Scientist: The target is a putative quinol monooxygenase from Pseudomonadota, with this sequence: MPDGAYSVVAEVRAKPSKERALREATLSLVALVRSDPKNLVYFFQEDRETPGRFIFYEIFATRDDFEAHNAMPYVQQWFGRLPELAEGGVVVRRLEILGHGGG

The starting minibinder is: SLFELIKRDLRQLKALAREMQRLSRRVKREGGKVSPAAKREAADIERRFKRVADRLARRLRRAGQEGLTNAEWTELFDLALTVADIYVEAMDN

Modelled complex:
Amino acid sequence: MPDGAYSVVAEVRAKPSKERALREATLSLVALVRSDPKNLVYFFQEDRETPGRFIFYEIFATRDDFEAHNAMPYVQQWFGRLPELAEGGVVVRRLEILGHGGG
Amino acid sequence: SLFELIKRDLRQLKALAREMQRLSRRVKREGGKVSPAAKREAADIERRFKRVADRLARRLRRAGQEGLTNAEWTELFDLALTVADIYVEAMDN
């Protein structure tokens, strides 16, 4: 884990009856994100207790890398789908990693 | 080109998603019970889908290293979304 890594937690909630559509559109996004080595960690997750509540764990080496990721055309296209698929927007928290124990 | 190969993979996934959609609709028309033959057909479609998806993943990693234009990335995601939309409809039937 790089010193000063830029960590992001993001949440998006599907509209009623759009849970599968949002999940699958986002899995397509994740497939393209894997092509970008700046995404050191990129976990797309669904809340085990709240179907349709999705949470991303993302780690970049720098803030600039995070912003470059957001500027990718396929990320912008995904944001463009959210009015149809999601309740509200994406809630984003930008975090500093203070410690880690898992490897 | 790598871009053209990736488009070809996505078009193959689209065709396989359509095969699954047709199977799902046929099962629904026949009362919703999945026969042993339909289970084998679905399993075959899933195996072929996985094989193409694995190749696509390797090519996408190469595309990230070599670089594609913004227009190329946009077109690839449009195709990927089309595949996803068909797959969602197949699972809803």
């Amino acid at each position: 884990m790089p010193d000063g890594a830029y960590s992001v937690v993001a949440e998006v909630r599907a509209k009623p009856s759009k849970e599968r559509a949002l999940r699958e559109a986002t899995l397509s996004l994740v497939a393209l994100v894997r092509s970008d080595p700046k995404n050191l960690v990129y976990f797309f997750q669904e809340d085990r207790e709240t179907p349709g509540r999705f949470i991303f764990y993302e780690i970049f080496a720098t803030r600039d890398d995070f912003e470059a990721h957001n500027a990718m055309p396929y990320v912008q296209q995904w944001f463009g789908r959210l009015p149809e698929l999601a309740e509200g927007g994406v809630v984003v928290r930008r975090l500093e990693i203070l410690g880690h124990g898992g490897g | 080109s790598l871009f053209e190969l990736i488009k070809r993979d996505l078009r193959q996934l689209k065709a396989l998603a359509r095969e699954m959609q047709r199977l799902s609709r046929r099962v629904k028309r026949e009362g919703g019970k999945v026969s042993p033959a339909a289970k084998r057909e679905a399993a075959d479609i899933e195996r072929r889908f996985k094989r193409v998806a694995d190749r696509l993943a390797r090519r996408l990693r190469r595309a990230g290293q070599e670089g594609l234009t913004n227009a190329e990335w946009t077109e690839l995601f449009d195709l990927a979304l089309t595949v996803a939309d068909i797959y969602v409809e197949a699972m809803d039937n």

Colleague: All the structures and outcomes we discuss are computed predictions, and none is an experimental measurement.

Scientist: The first step makes Phe77Asp, Ala80Glu and Tyr87Phe in the binder's third helix. What happens?

Colleague: It ranks worse than the starting design, which remains the incumbent. The edits put two acids in place of nonpolar side chains and remove a hydroxyl. Neither design has a reliable placement on the target, so contacts cannot explain the difference.

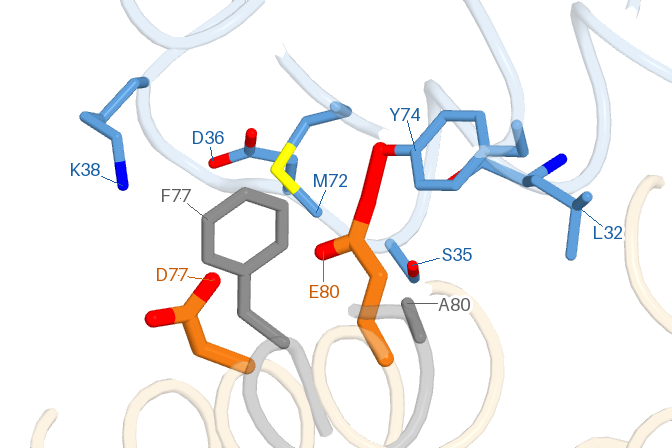
Phe77Asp and Ala80Glu near target Leu32, Ser35 and Tyr74, with the old binder overlaid on the new pose, old side chains gray, new ones orange and target residues blue. In every panel, a dashed line is a polar contact in that particular model; the discussion ignores those that don't recur across predictions.

Scientist: What about Gly64His in helix 2 with Trp73Ile in helix 3?

Colleague: The predicted effect is negative. Binder position 64 gains a ring and position 73 loses one, but how the binder sits remains uncertain.

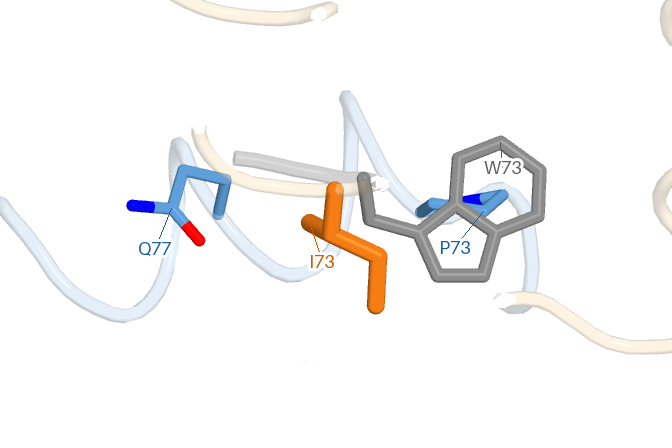
Trp73Ile near target Pro73 and Gln77, with the old binder overlaid on the new pose.

Scientist: And Lys50Arg in helix 2, together with Trp73Leu and Phe77Leu?

Colleague: That comes out behind in the prediction. It keeps the positive charge at 50 and trades two aromatics for leucines, with no trustworthy interface to interpret.

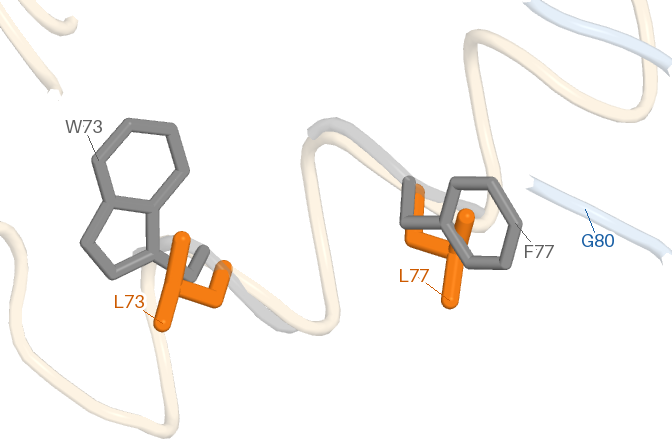
Phe77Leu and Trp73Leu with target Gly80, the old binder superimposed on the new pose.

Scientist: How do Gln65Lys in helix 2 and Phe77Met and Met91Leu in helix 3 fare?

Colleague: They rank worse, so the starting design stays. Adding a charge and exchanging two hydrophobic side chains leaves the binding arrangement unresolved.

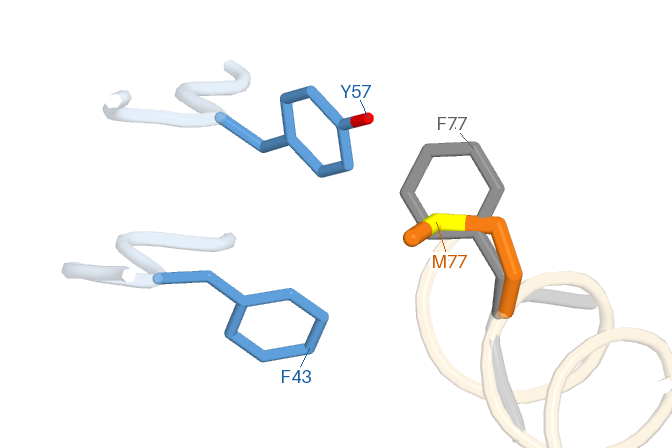
Phe77Met near target Phe43 and Tyr57, the old binder superimposed on the new pose.

Scientist: Next come Lys14Glu in helix 1, Arg61Leu in helix 2 and Trp73Leu.

Colleague: This step ranks better and becomes the incumbent. The binder now has a credible placement: its Leu73 rests against target Pro73 and Tyr74, its Leu61 grazes target Arg34, and its Glu14 makes no consistent contact. Removing a positive charge near Arg34 may help, but no edit is isolated, and Trp73Leu also appears in an earlier losing combination.

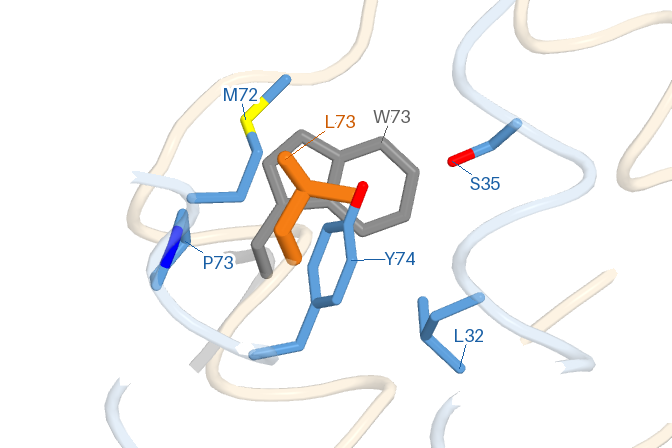
Trp73Leu beside target Leu32, Met72, Pro73 and Tyr74.

Scientist: Suppose Leu61Arg and Leu73Trp restore two original residues, alongside Thr74Phe in helix 3?

Colleague: The modelled interface deteriorates. Binder Trp73 lies against target Leu32, Met72 and Tyr74, while Phe74 engages target Pro73 and Gln77 more than threonine does. However, binder positions 57 and 61 lose touch with target Arg34, and hydrogen bonds from binder Asp78 to target Gln77 and from the binder's Ala80 backbone to target Ser28 disappear. Those losses may outweigh the aromatic packing.

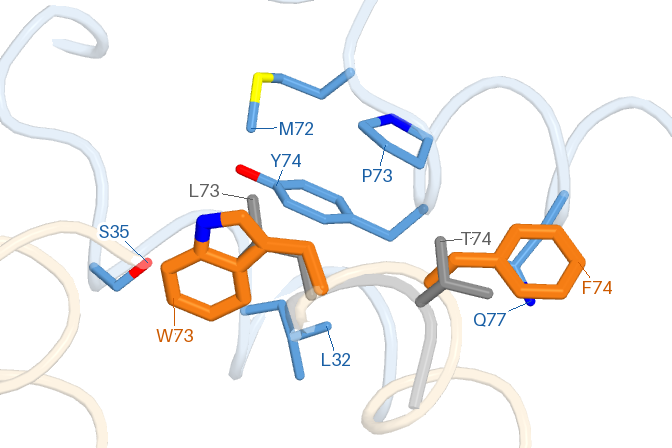
Leu73Trp and Thr74Phe with target Leu32, Pro73, Tyr74 and Gln77.

Scientist: What does Gly64Arg do by itself?

Colleague: It is expected to be a far stronger binder, and is carried forward. Glycine only brushes target Ser35 and Pro37. Arginine packs against both and against Arg34, and hydrogen bonds to the target backbone at Arg34 and Asp36. Its long side chain carries several donors, which plausibly suit carbonyls exposed where the target helix turns into a loop. Binder Leu60 also gains packing with target Arg34 and Ser35, although binder Leu73 loses target Pro73.

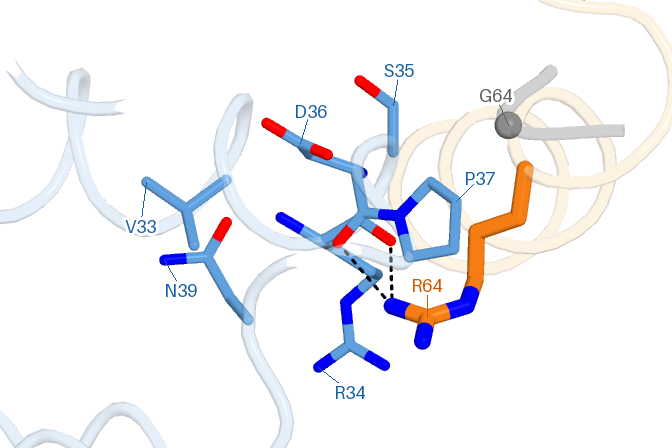
Gly64Arg beside target Arg34, Ser35, Asp36 and Pro37.

Scientist: Then Leu60Phe in helix 2, paired with Thr74Leu?

Colleague: That ranks far worse, and the binder no longer docks convincingly. In the incumbent, Leu60 fits against target Ala31, Leu32, Arg34 and Ser35, while Thr74 only skims the surface. A rigid ring may crowd the leucine's site, though either edit could be responsible.

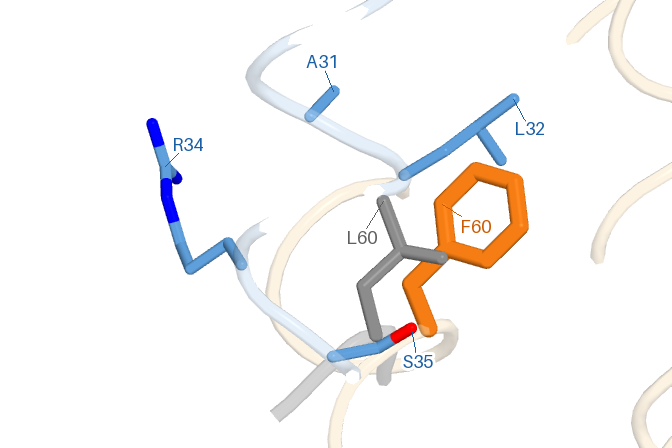
Leu60Phe with target Ala31, Leu32, Arg34 and Ser35.

Scientist: How about Val88Ala alone, late in helix 3?

Colleague: It comes out behind in the prediction. Valine touches target Arg20, Ala21 and Glu24, whereas alanine no longer reaches Ala21. Farther away, binder Arg64 loses its packing against target Arg34. Valine's two extra methyl groups probably fill space that alanine leaves empty.

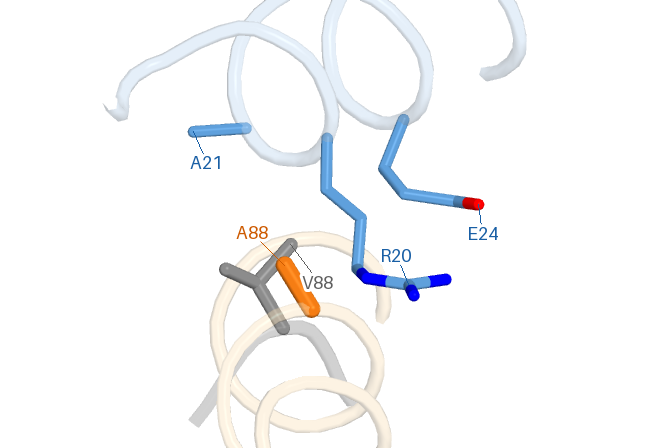
Val88Ala facing target Arg20, Ala21 and Glu24.

Scientist: What follows from Leu68Ala in the loop before helix 3, plus Leu76Asp and Met91Ile within that helix?

Colleague: The predicted effect is strongly negative, with no dependable placement left. The incumbent's Leu68 grazes target Ser35, its Leu76 covers target Leu32, and its Met91 lies along target Arg20. Putting a charge against hydrophobic Leu32 is a likely cost, but the three edits are not separated.

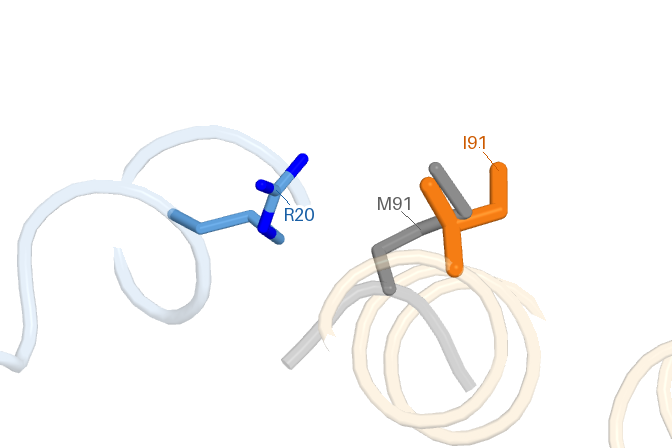
Met91Ile near target Arg20, with the variant overlaid on the earlier design's pose.

Scientist: And Ala57Asp in helix 2 with Phe77Met?

Colleague: The modelled interface improves, and both edits join the incumbent. Binder Asp57 keeps alanine's contact with target Arg34 and adds a salt bridge. Met77 touches the same target residues as phenylalanine: Ser28, Leu29, Leu32, Tyr74, Gln77 and Trp78. Elsewhere, binder Arg64 trades packing against target Arg34 for a hydrogen bond to the Pro37 backbone, and binder Ala80 settles against target Ser28. The gain could reflect the charge pair, methionine's flexibility in a largely hydrophobic pocket, or both.

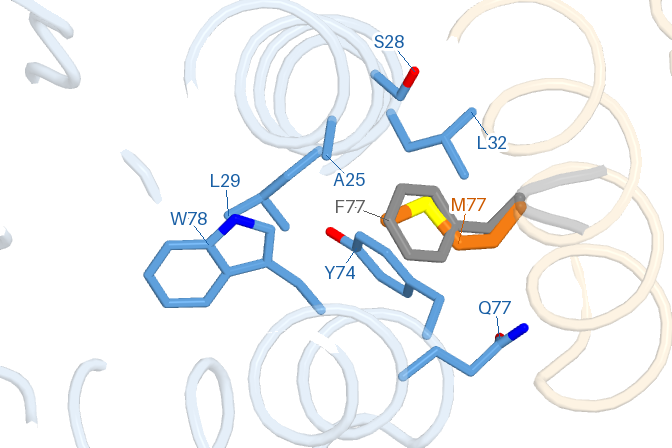
Phe77Met among target Ser28, Leu29, Leu32, Tyr74, Gln77 and Trp78.

Scientist: What of Val34Ala in a binder loop and Asn70Glu in helix 3?

Colleague: The ranking is essentially unchanged, so neither is kept. Binder position 34 has no stable target contact with either side chain. Glu70 retains asparagine's contact with target Pro73 and adds Met72, while binder Ala63 and Arg64 gain packing with target Ser35 and Arg34, respectively. These extra contacts bring no evident benefit.

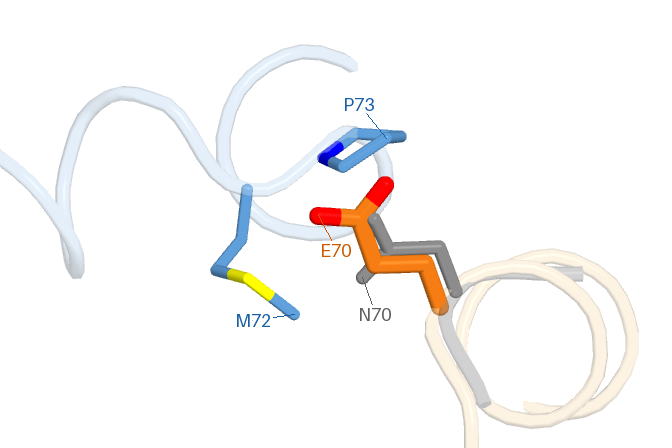
Asn70Glu next to target Met72 and Pro73.

Scientist: Take Asp57Lys, with Thr74His and Asp92Glu in helix 3.

Colleague: That is expected to be a much weaker binder, and its position on the target becomes uncertain. Lysine replaces the acid paired with target Arg34, so repulsion is a reasonable suspect. Yet the step also lengthens the acid paired with target Arg20 and enlarges the lightly engaged binder Thr74, and either could contribute.

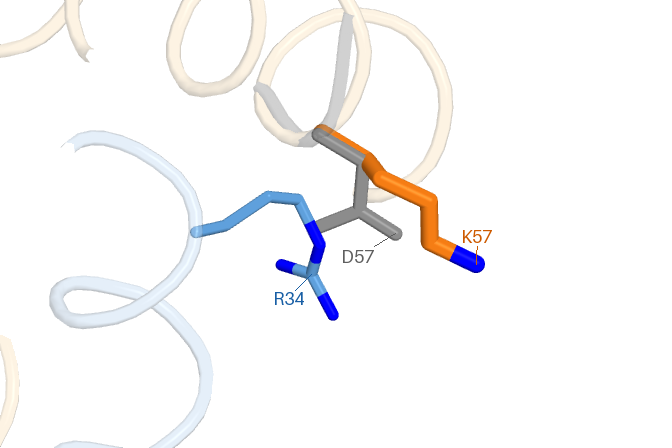
Asp57Lys near target Arg34, with the variant overlaid on the earlier design's pose.

Scientist: What does the single edit Val88Lys give?

Colleague: It falls far behind in the prediction, without a settled binding arrangement. Valine's spot against target Arg20, Ala21 and Glu24 probably cannot accommodate a long, positive side chain, despite the nearby glutamate. Together with the alanine result, this suggests a preference for something compact and nonpolar that still reaches Ala21.

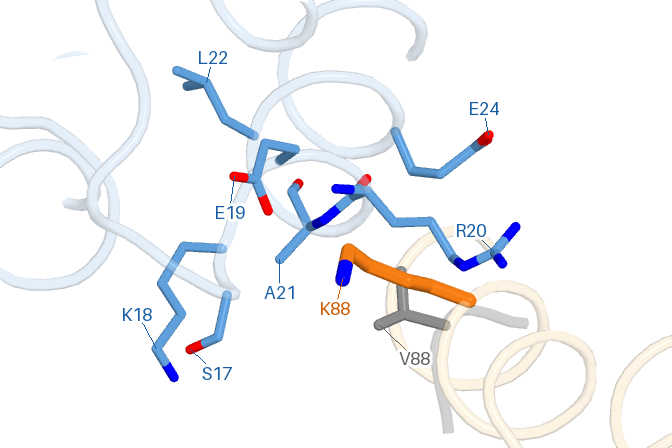
Val88Lys near target Arg20, Ala21 and Glu24, the variant superimposed on the earlier design's pose.

Scientist: How do Asp57Trp, Thr74Ser and Tyr87Thr compare with the incumbent?

Colleague: They rank worse. Binder Trp57 lies against target Ala31 and Arg34 and makes a backbone hydrogen bond with Arg34, but the salt bridge is gone. Binder Ser74 gains hydrogen bonds to target Gln77, while Thr87 hardly reaches target Glu24, where tyrosine packs. Binder Arg64 also loses its bonds to the target backbone at Asp36 and Pro37. The new contacts apparently fail to make up for the old ones.

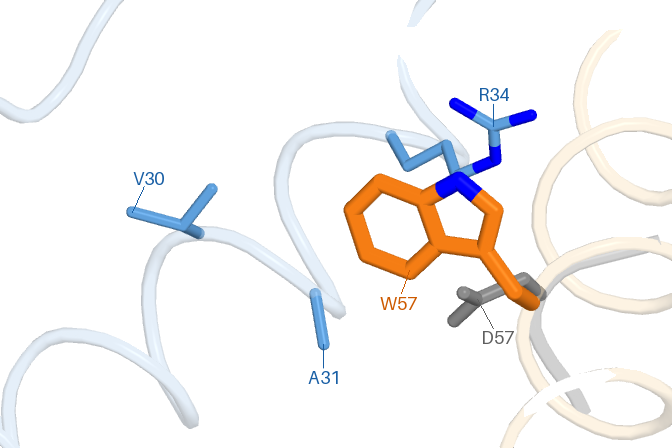
Asp57Trp beside target Val30, Ala31 and Arg34.

Scientist: And Arg64Ile, combined with Leu81Met and Tyr87Glu in helix 3?

Colleague: The modelled interface deteriorates sharply, leaving no reliable docking. Isoleucine's side chain cannot supply arginine's hydrogen bonds to the target backbone. Binder Glu87 would also put an acid beside target Glu24, and Met81 replaces a leucine resting on target Ala25. Any of these might contribute.

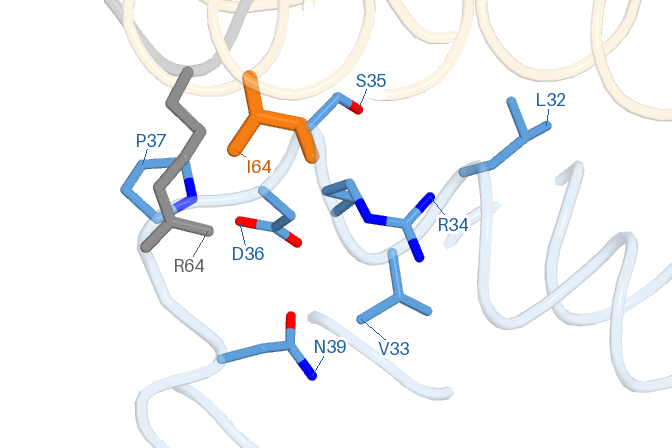
Arg64Ile near target Arg34, Asp36 and Pro37, the variant superimposed on the earlier design's pose.

Scientist: What about Leu73Phe, Ala84Arg and Asp85Asn, all in helix 3?

Colleague: The predicted effect is large and negative, and the binder's placement is again unclear. The incumbent's small Ala84 sits against target Glu24, where arginine may lack room. Neutral Asn85 cannot keep the salt bridge to target Arg81, and Phe73 adds bulk beside target Tyr74. Their separate costs are unknown.

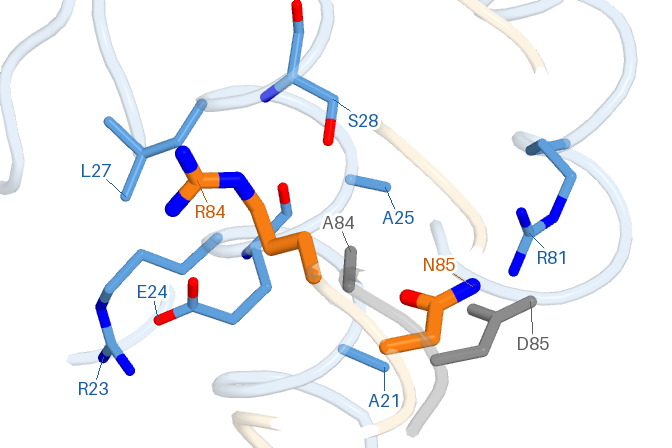
Ala84Arg and Asp85Asn near target Glu24, Ala25 and Arg81, with the variant overlaid on the earlier design's pose.

Scientist: What happens with Arg64Gly and Leu73Trp, both returns to starting residues?

Colleague: The design ranks far worse. Binder Gly64 merely brushes target Ser35, and arginine's hydrogen bonds vanish. Trp73 spreads beyond target Tyr74 to Leu32, Met72 and Pro73, and binder Thr74 gains a backbone hydrogen bond to target Gln77. But binder Leu76, Met77 and Ala80 lose packing with target Leu32, Trp78 and Ser28, respectively. The result fits the benefit of Arg64 seen alone, though tryptophan may also disturb its neighbours.

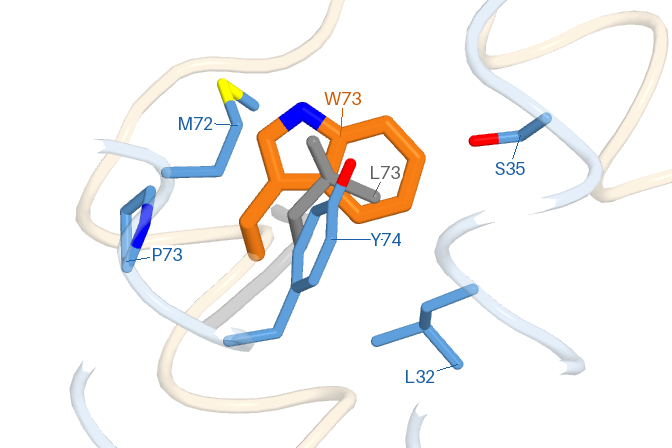
Leu73Trp beside target Leu32, Met72, Pro73 and Tyr74.

Scientist: Which design is best overall?

Colleague: The incumbent carrying Lys14Glu, Ala57Asp, Arg61Leu, Gly64Arg, Trp73Leu and Phe77Met. It ranks far better than the start and has a confidently predicted interface. Its sequence is: SLFELIKRDLRQLEALAREMQRLSRRVKREGGKVSPAAKREAADIERRFKRVADRLDRRLLRARQEGLTNAELTELMDLALTVADIYVEAMDN

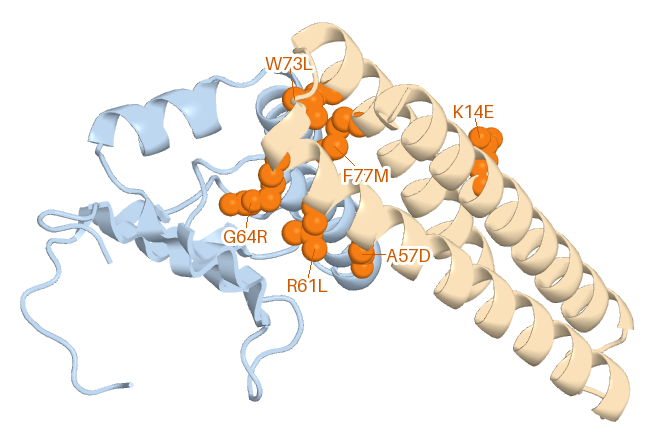
The whole final complex, with the target pale blue, the binder pale orange and side chains that differ from the start as orange spheres.

Scientist: So what does this target want from a binder?

Colleague: On binder helix 2, the predictions favor arginine at 64, bonding to the target backbone at Arg34, Asp36 and Pro37. That is the only gain traced to a single edit. With less certainty, they favor aspartate at 57 and leucines at 60 and 61, all around target Arg34.

On helix 3, they favor a hydrophobic patch of Leu73, Leu76 and Met77 over the target surface around Leu32 and Tyr74, followed by small alanines at 80 and 84 and leucine at 81. Binder Tyr87, Val88 and Met91 cover the target's Arg20 to Glu24 stretch, with valine preferred to both alanine and lysine. Binder Asp85 and Asp92 pair with target Arg81 and Arg20, and binder Asp78 hydrogen bonds to target Gln77.

The predictions argue most directly against removing binder Arg64 and against shrinking Val88 or making it long and positive. Combined edits also caution against positive charge at 57, acids at 76 or 87, and extra bulk at 60, 73 or 84, even where a larger side chain touches more of the target.